Designing a minibinder against a UbiC transcription regulator-associated protein

The target is a UbiC transcription regulator-associated domain-containing protein from Actinomycetes.

Target sequence: MVFIERLRYLGDLPLSLDLTYLVPDIGTEVLGHALESEDVFPLIEQVSGQPLGSASLALEAIPADPHTAATLQLPDGAALLMLERLTSLDDGRPVDLEYIRMRGDRITMRGSLTRSST

Starting binder sequence: HKNKLKKASLIARFPVGKEGPTPEQRQEIDELAEEIRQKAKEAGIKLDLDVEYVISPEPVPAEFMELLEKGLRAVLQEIIDFFN

Folding the sequences together gives this model.
Amino acid sequence: MVFIERLRYLGDLPLSLDLTYLVPDIGTEVLGHALESEDVFPLIEQVSGQPLGSASLALEAIPADPHTAATLQLPDGAALLMLERLTSLDDGRPVDLEYIRMRGDRITMRGSLTRSST
Amino acid sequence: HKNKLKKASLIARFPVGKEGPTPEQRQEIDELAEEIRQKAKEAGIKLDLDVEYVISPEPVPAEFMELLEKGLRAVLQEIIDFFN
């Protein structure tokens, strides 16, 4: 598996710690791109030559461990939203497993993040 | 735009105490789940939403229910945006 860890920001504020595991053939090609500025899903489609077909997601709330809290600039034990996502190609091949830890005090700001990026 | 199957599977895991969810929590979560399923249907998404209760070894912070509600709405919107 090719492993990618990204710390996502809004301005100077860390919003999420994203762990991405890609199958080797796709992941090797994806690493050749500017991942800080590009969405992973379009890259997967470009590299594989196939569209994405489905996703399986799991959502839970967890308290932040000390390391994640420090990384996201939160108090120890602060609420996080954990999203696990397994994404498969149109042919059913699972290719992307992501674990996303989002700070809980910014969940309702999805629209704000979109406005900030325009 | 993507011409894809509009299908997703989502498991929402709610941490609860040793005695499981209260009747009030169960009703509130069931109403939220139905709202999410209805919104997915209106957006043309085939969503298979399951709710699981997970026994927490630690006391469950009171804000977790509100966080999960917000999270479910945000995840639904992300699914809609991904497939539309």
């Amino acid at each position: 598996m090719v492993f990618i860890e990204r710390l996502r920001y809004l301005g100077d504020l860390p919003l999420s710690l994203d762990l991405t595991y890609l199958v080797p053939d796709i992941g090797t090609e994806v690493l050749g791109h500017a991942l800080e500025s590009e969405d992973v899903f379009p890259l997967i489609e470009q590299v594989s030559g196939q569209p994405l077909g489905s996703a399986s997601l799991a959502l839970e709330a967890i308290p932040a461990d000390p390391h994640t809290a420090a990384t996201l600039q939160l108090p120890d034990g602060a609420a996080l939203l954990m999203l696990e996502r397994l994404t498969s190609l149109d042919d059913g091949r699972p290719v992307d497993l992501e674990y996303i830890r989002m700070r809980g005090d910014r969940i309702t700001m999805r629209g704000s993040l979109t406005r900030s990026s325009t | 735009h993507k011409n894809k199957l509009k299908k997703a599977s989502l498991i929402a895991r709610f941490p609860v105490g040793k005695e499981g969810p209260t009747p009030e929590q169960r009703q509130e979560i069931d109403e939220l789940a139905e709202e999410i399923r209805q919104k997915a249907k209106e957006a043309g998404i085939k969503l298979d939403l399951d709710v699981e209760y997970v026994i927490s070894p630690e006391p469950v912070p009171a804000e977790f229910m509100e966080l999960l509600e917000k999270g479910l709405r945000a995840v639904l919107q992300e699914i809609i945006d991904f497939f539309n």

All structures and outcomes here are computed predictions, and none has been measured in an experiment.

What does Q25E+F64Y+L68F do to the starting binder, our first reference? In the binder's second helix, Phe64 rests on target Ala61, Ile62, Pro63 and Ala79, and Leu68 on target Leu59, Glu60 and Ala61. Gln25, in its first helix, makes no lasting contact.

Result: The variant is predicted to weaken binding and is dropped. Tyr64 holds only target Ala61 and Ala79, and Phe68 loses the leucine's contacts. A rigid ring may fit poorly at position 68, though the mutations are not tested separately.

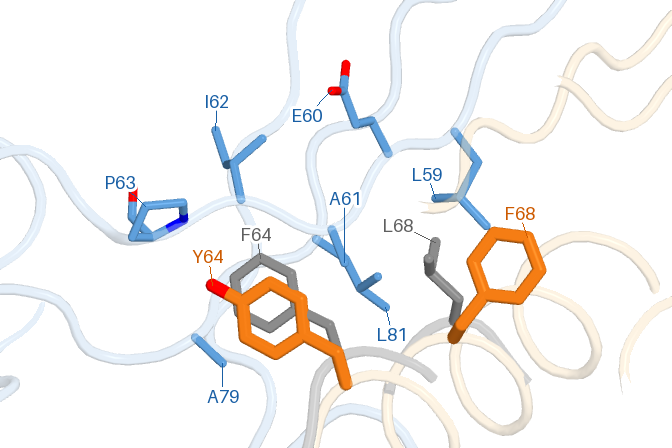
F64Y and L68F near target Leu59 to Pro63, Ala79 and Leu81, with old side chains in gray, new ones in orange and target residues in blue. Each close-up shows one of several predicted models, with close polar atoms joined by dashes; the description keeps to bonds found in a majority of the models.

How does F64L+I79A fare? It replaces the binder's ring beside target Ala61 to Pro63 and Ala79, along with Ile79, which meets target Leu57 from farther along the same helix.

Result: The predicted loss is large, and the binder cannot be placed reliably on the target. Both mutations shrink hydrophobic side chains, so the helix plausibly buries too little surface.

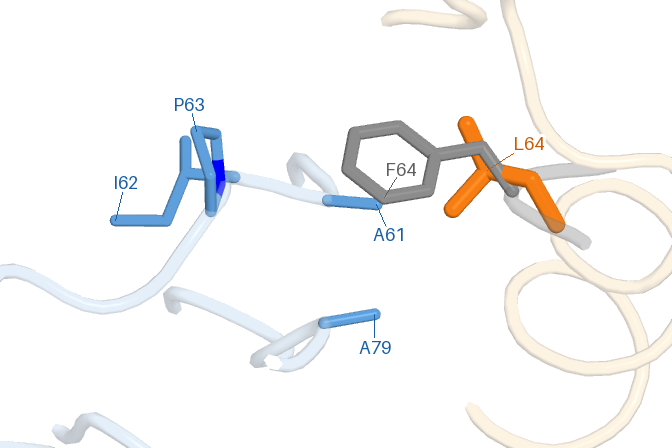
F64L beside target Ala61, Ile62, Pro63 and Ala79.

What about K2E+S9A+A12P? Binder Lys2, in a loop, forms a salt bridge with target Glu45. In the binder's first strand, Ser9 makes backbone hydrogen bonds to target Ala55 and Leu57 and lies against Ser56, while Ala12 grazes target Leu59.

Result: Predicted binding is essentially unchanged, so the reference stays. Glu2 loses the salt bridge, while Ala9 and Pro12 keep the earlier contacts. Binder Leu67 gains target Leu80, and binder Val75 loses target Leu83. The salt bridge seems dispensable, and the backbone pairing does not appear to need serine.

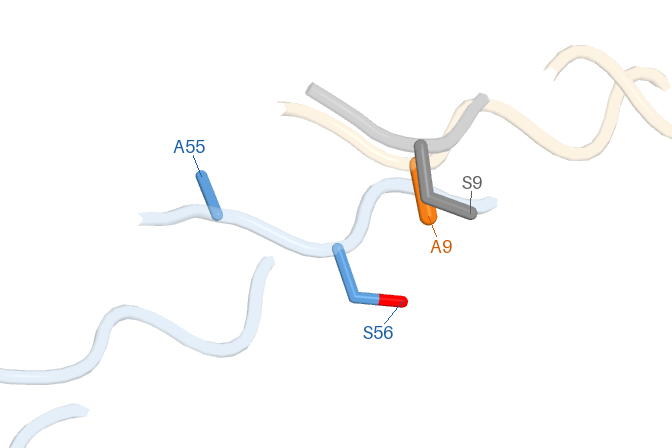
S9A beside target Ala55 and Ser56.

What follows from K7L+E78I? Lys7, in the binder's strand, lightly brushes target Ser54 and Ala55, and Glu78, in its second helix, forms a salt bridge with target Arg85.

Result: This pair is predicted to destabilize the complex and is not kept. Leu7 remains peripheral, and Ile78 hardly reaches target Arg85. Binder Leu67 also trades target Ile107 for Leu80. The likeliest cost is the salt bridge, since isoleucine cannot balance an arginine's charge.

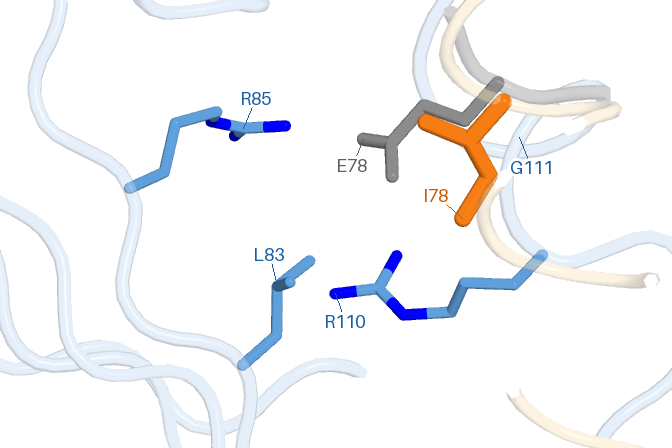
E78I with target Leu83, Arg85, Arg110 and Gly111.

How does I11V+F64Y compare? Binder Ile11 pairs through its backbone with target Leu57 and Leu59 and touches Ala58. Binder Phe64 covers target Ala61, Ile62, Pro63 and Ala79.

Result: The variant is predicted to strengthen binding and becomes the reference. Val11 preserves the strand contacts, and Tyr64 retains all but target Pro63. Valine suits strands, and tyrosine adds a polar tip to the ring, but the contacts do not explain the gain. Since F64Y is accommodated here, L68F looks the more likely burden in the first variant.

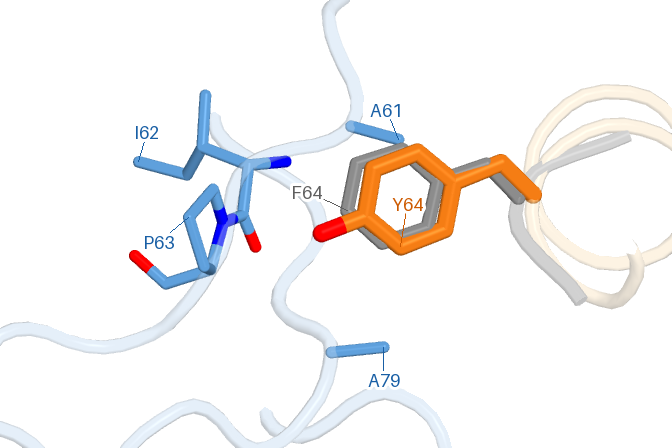
F64Y against target Ala61, Ile62, Pro63 and Ala79.

What happens with V11Y+A74G? Binder Val11 sits against target Ala58 within the strand pairing, and Ala74, in the binder's second helix, only skims target Ile107.

Result: By the score, the variant is far inferior to the reference. Tyr11 keeps the strand contacts, Gly74 has no stable partner, and binder Ser9 gains packing against target Ser56. These small shifts leave the loss unexplained. Flexible glycine may loosen the helix, or tyrosine may be too bulky for its site.

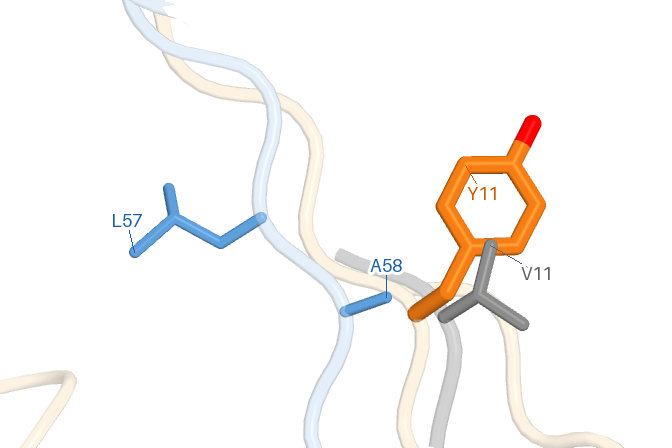
V11Y next to target Leu57 and Ala58.

What is the effect of L10Y+E63A? Leu10, in the binder's strand, leans on target Leu57, whereas Glu63, in its second helix, has no persistent target contact.

Result: Binding is predicted to diminish sharply, and the reference stands. Tyr10 still meets target Leu57, and binder Lys6, Ser9 and Phe82 gain contacts with target Gly53, Ser56 and Pro42, respectively. However, binder Val75 leaves target Leu59, and binder Glu78 loses its salt bridge to target Arg85. The larger ring may be nudging the helix out of position.

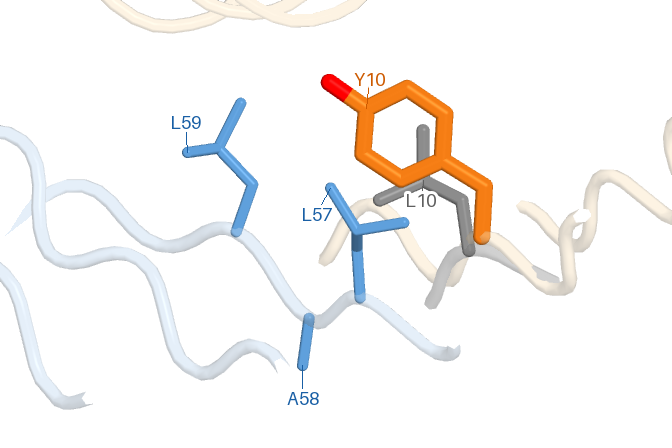
L10Y with target Leu57, Ala58 and Leu59.

Where does I79M+D81E lead? Both sites lie in the binder's second helix, where Ile79 touches target Leu57 and Asp81 has no regular partner.

Result: There is a predicted gain, and both mutations enter the reference. Glu81 forms a salt bridge with target Arg110, while Met79 makes no consistent target contact. Glutamate's extra carbon probably brings the charge within reach of the arginine, although its effect is not separated from that of methionine.

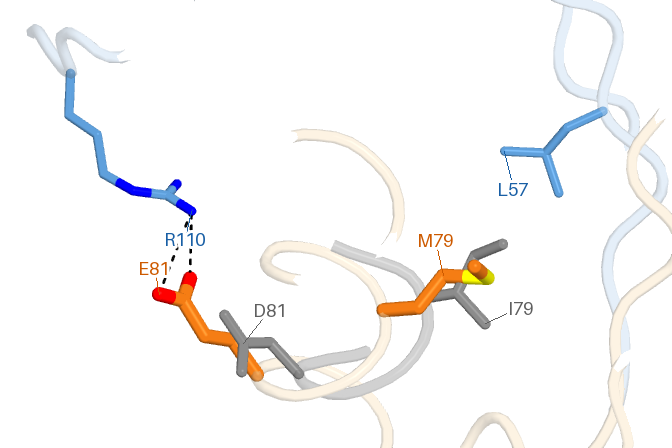
D81E and I79M with target Leu57 and Arg110.

How does the complex respond to K4F+L67Q+L68Q? Binder Lys4, in a loop, grazes target Glu45, Leu52 and Gly53. Binder Leu67 nestles among target Ala79, Leu81, Gly104 and Ile107, and its helix neighbor Leu68 covers target Leu59 to Ala61.

Result: The mutations are predicted to destabilize the complex greatly and are discarded. Gln67 loses target Leu81 and Ile107, and Phe4 only brushes target Leu52. Gln68 hydrogen-bonds to the backbone of target Leu59 and Ala61, and binder Tyr64 to that of target Gly77. These bonds apparently cannot repay the lost hydrophobic packing and the cost of stripping water from polar amides.

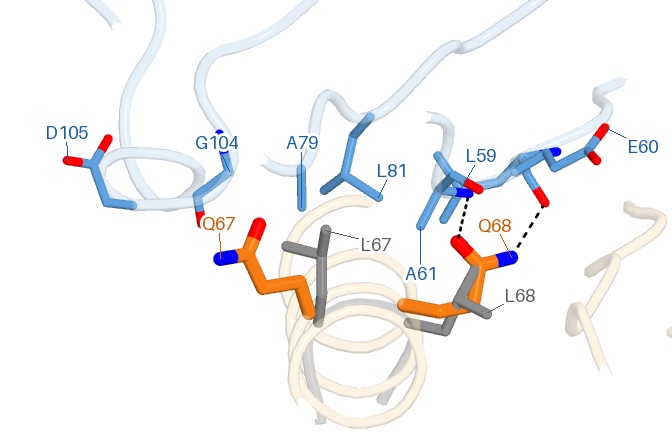
L67Q and L68Q among target Leu59 to Ala61, Ala79, Leu81, Gly104 and Asp105.

What comes of V11S+Y64V+L67R? Binder Val11 touches target Ala58 in the paired strands, binder Tyr64 rests on target Ala61, Ile62 and Ala79, and binder Leu67 meets target Ala79, Leu81, Gly104 and Ile107.

Result: A large predicted loss leaves the reference in place. Ser11 maintains the strand contacts, but Val64 scarcely reaches target Ala61 and Ala79. Arg67 retains only target Gly104, adding a hydrogen bond to its backbone. A smaller side chain and a charged one probably cover this nonpolar patch poorly, and serine favors strands less than valine does.

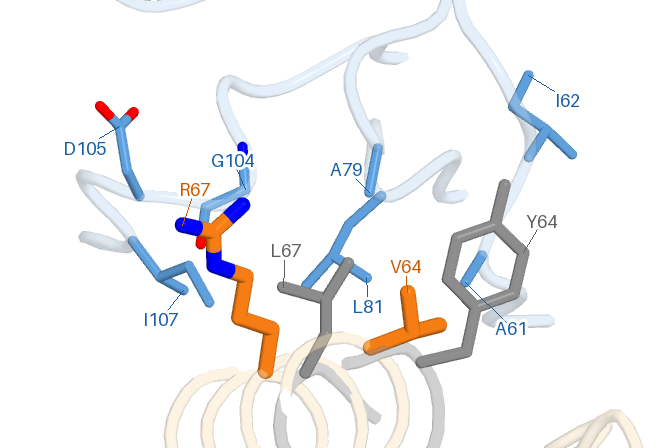
L67R and Y64V near target Ala61, Ile62, Ala79, Leu81, Gly104 and Ile107.

What does K6T+S9E change? Binder Lys6, in a loop, shares a backbone hydrogen bond with target Gly53. Binder Ser9 pairs with target Ala55 and Leu57 and, in this reference, hydrogen-bonds to target Ser56.

Result: The variant is inferior by the score and is set aside. The backbone bonds survive, but Glu9 makes no bond to target Ser56. Because alanine is tolerated here in an earlier variant, that bond alone is an unlikely explanation. The added negative charge or the threonine in the loop may matter more.

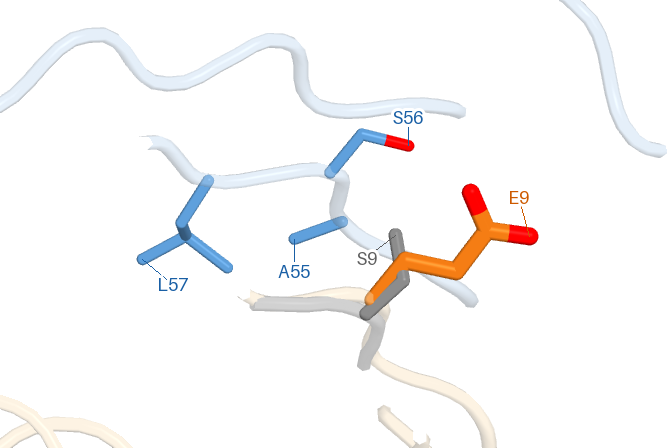
S9E alongside target Ala55, Ser56 and Leu57.

And L72K+E78S? In the binder's second helix, Leu72 contacts target Leu59 and Glu78 pairs with the charge of target Arg85.

Result: Binding is predicted to weaken severely, so neither mutation is kept. No dependable model of the complex emerges from which to read new contacts. Lysine presumably brings a charge to a hydrophobic spot, while serine cannot sustain the salt bridge.

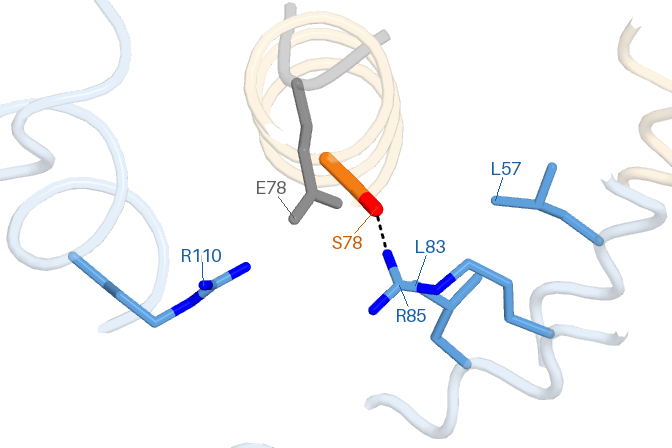
E78S with target Leu57, Leu83, Arg85 and Arg110.

How does K4I+L68R+A74N turn out? Binder Lys4 has only glancing contact with target Glu45, Leu52 and Gly53, as does binder Ala74 with target Ile107. Binder Leu68 lies across target Leu59, Glu60 and Ala61.

Result: This variant is far inferior by the score and is rejected, with its placement on the target uncertain. A long, charged arginine probably suits the leucine's site poorly, in line with the other replacements at position 68. Asparagine, a weak helix former, could add to the cost.

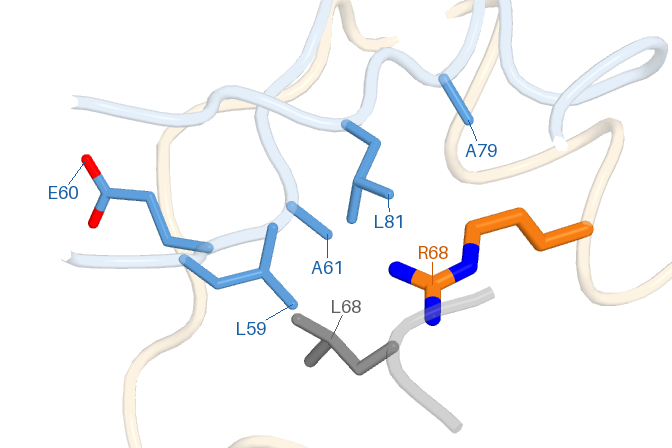
L68R, with the variant laid onto the earlier design's pose, near target Leu59 to Ala61, Ala79 and Leu81.

What does P21A+V75F bring? Pro21 lies in a binder loop with no sustained target contact, and Val75, in the binder's second helix, touches target Leu59 and Leu83.

Result: The pair is predicted to diminish binding greatly and is not adopted. Phe75 keeps target Leu83 but exchanges Leu59 for Leu57. The ring may be too large for the space that valine occupies, though removing the proline could also unsettle the binder's fold.

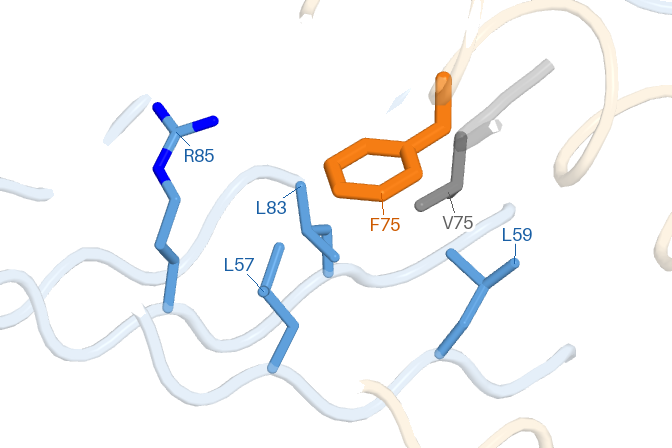
V75F among target Leu57, Leu59, Leu83 and Arg85.

What happens with P57D+E69K+E78D? Binder Pro57, in a loop, and Glu69, in the second helix, make no lasting target contacts. Binder Glu78 holds the salt bridge to target Arg85.

Result: The variant is predicted to boost binding and becomes the reference. Asp78 keeps the salt bridge and also lies against target Met109, while binder Asp57 and Lys69 remain unengaged. The shorter acid may fit more snugly, but the other mutations could contribute through the binder's fold or charge distribution.

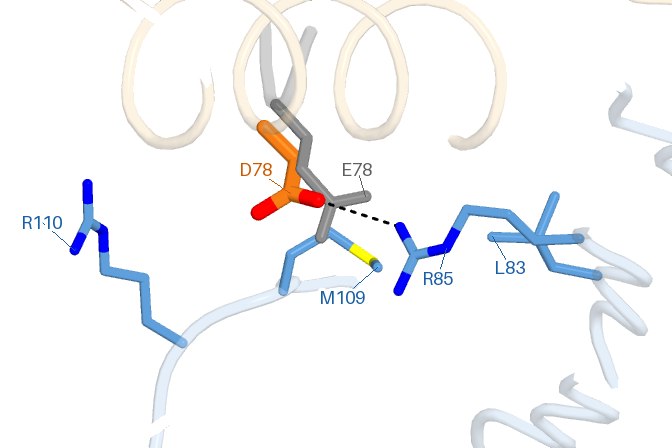
E78D with target Leu83, Arg85, Met109 and Arg110.

How does S9W+V11I compare? Binder Ser9 makes backbone bonds with target Ala55 and Leu57, and binder Val11 does so with target Leu57 and Leu59 while touching Ala58.

Result: The variant is about level by the score, and the reference is retained. Trp9 adds contact with target Ser54, but binder Lys7 loses its own contact there, so the two may cancel. Ile11 behaves like valine, and the backbone pairing is intact at both sites.

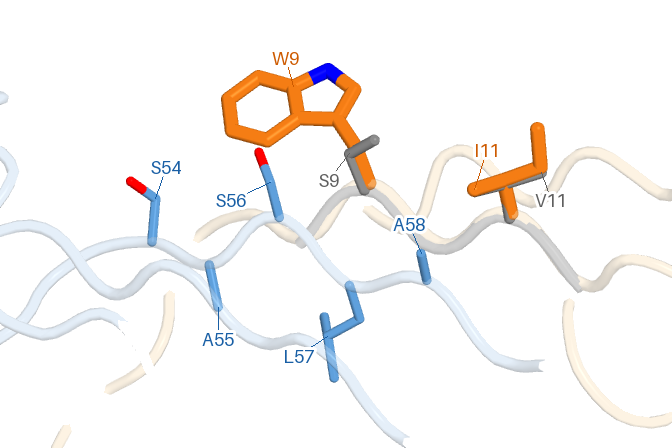
S9W and V11I along target Ser54 to Ala58.

The best design overall carries I11V+P57D+F64Y+E69K+E78D+I79M+D81E and is far superior to the starting binder by the score.

Final binder sequence: HKNKLKKASLVARFPVGKEGPTPEQRQEIDELAEEIRQKAKEAGIKLDLDVEYVISDEPVPAEYMELLKKGLRAVLQDMIEFFN

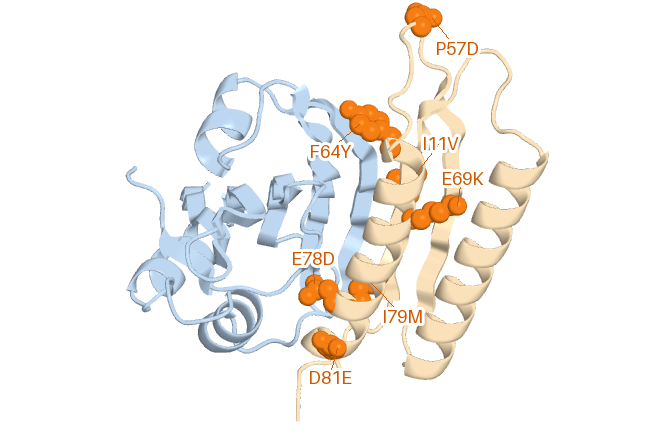
The whole final complex, with the target in pale blue, the binder in pale orange and side chains that differ from the start as orange spheres.

What does this target want from a binder? The predictions favor a strand whose backbone pairs with target Gly53, Ala55, Leu57 and Leu59 through binder positions 7, 9, 11 and 13. Leucine suits position 10, and valine or isoleucine suits 11. Position 9 accepts serine, alanine or tryptophan.

They also favor a helix with a hydrophobic face. An aromatic residue at binder position 64, leucines at 67, 68 and 72, and valine at 75 cover the surface around target Leu59, Ala61, Ala79, Leu81, Leu83 and Ile107, while binder Phe82 and Phe83 meet target Phe41. Acidic binder residues Asp78 and Glu81 pair with target Arg85 and Arg110, respectively.

The predictions disfavor polar or charged replacements for the helix leucines, aromatic rings at binder positions 10, 11, 68 and 75, smaller side chains at 64, glutamate at 9 and removal of the acid at 78. Every variant combines mutations, so each of these preferences remains an inference.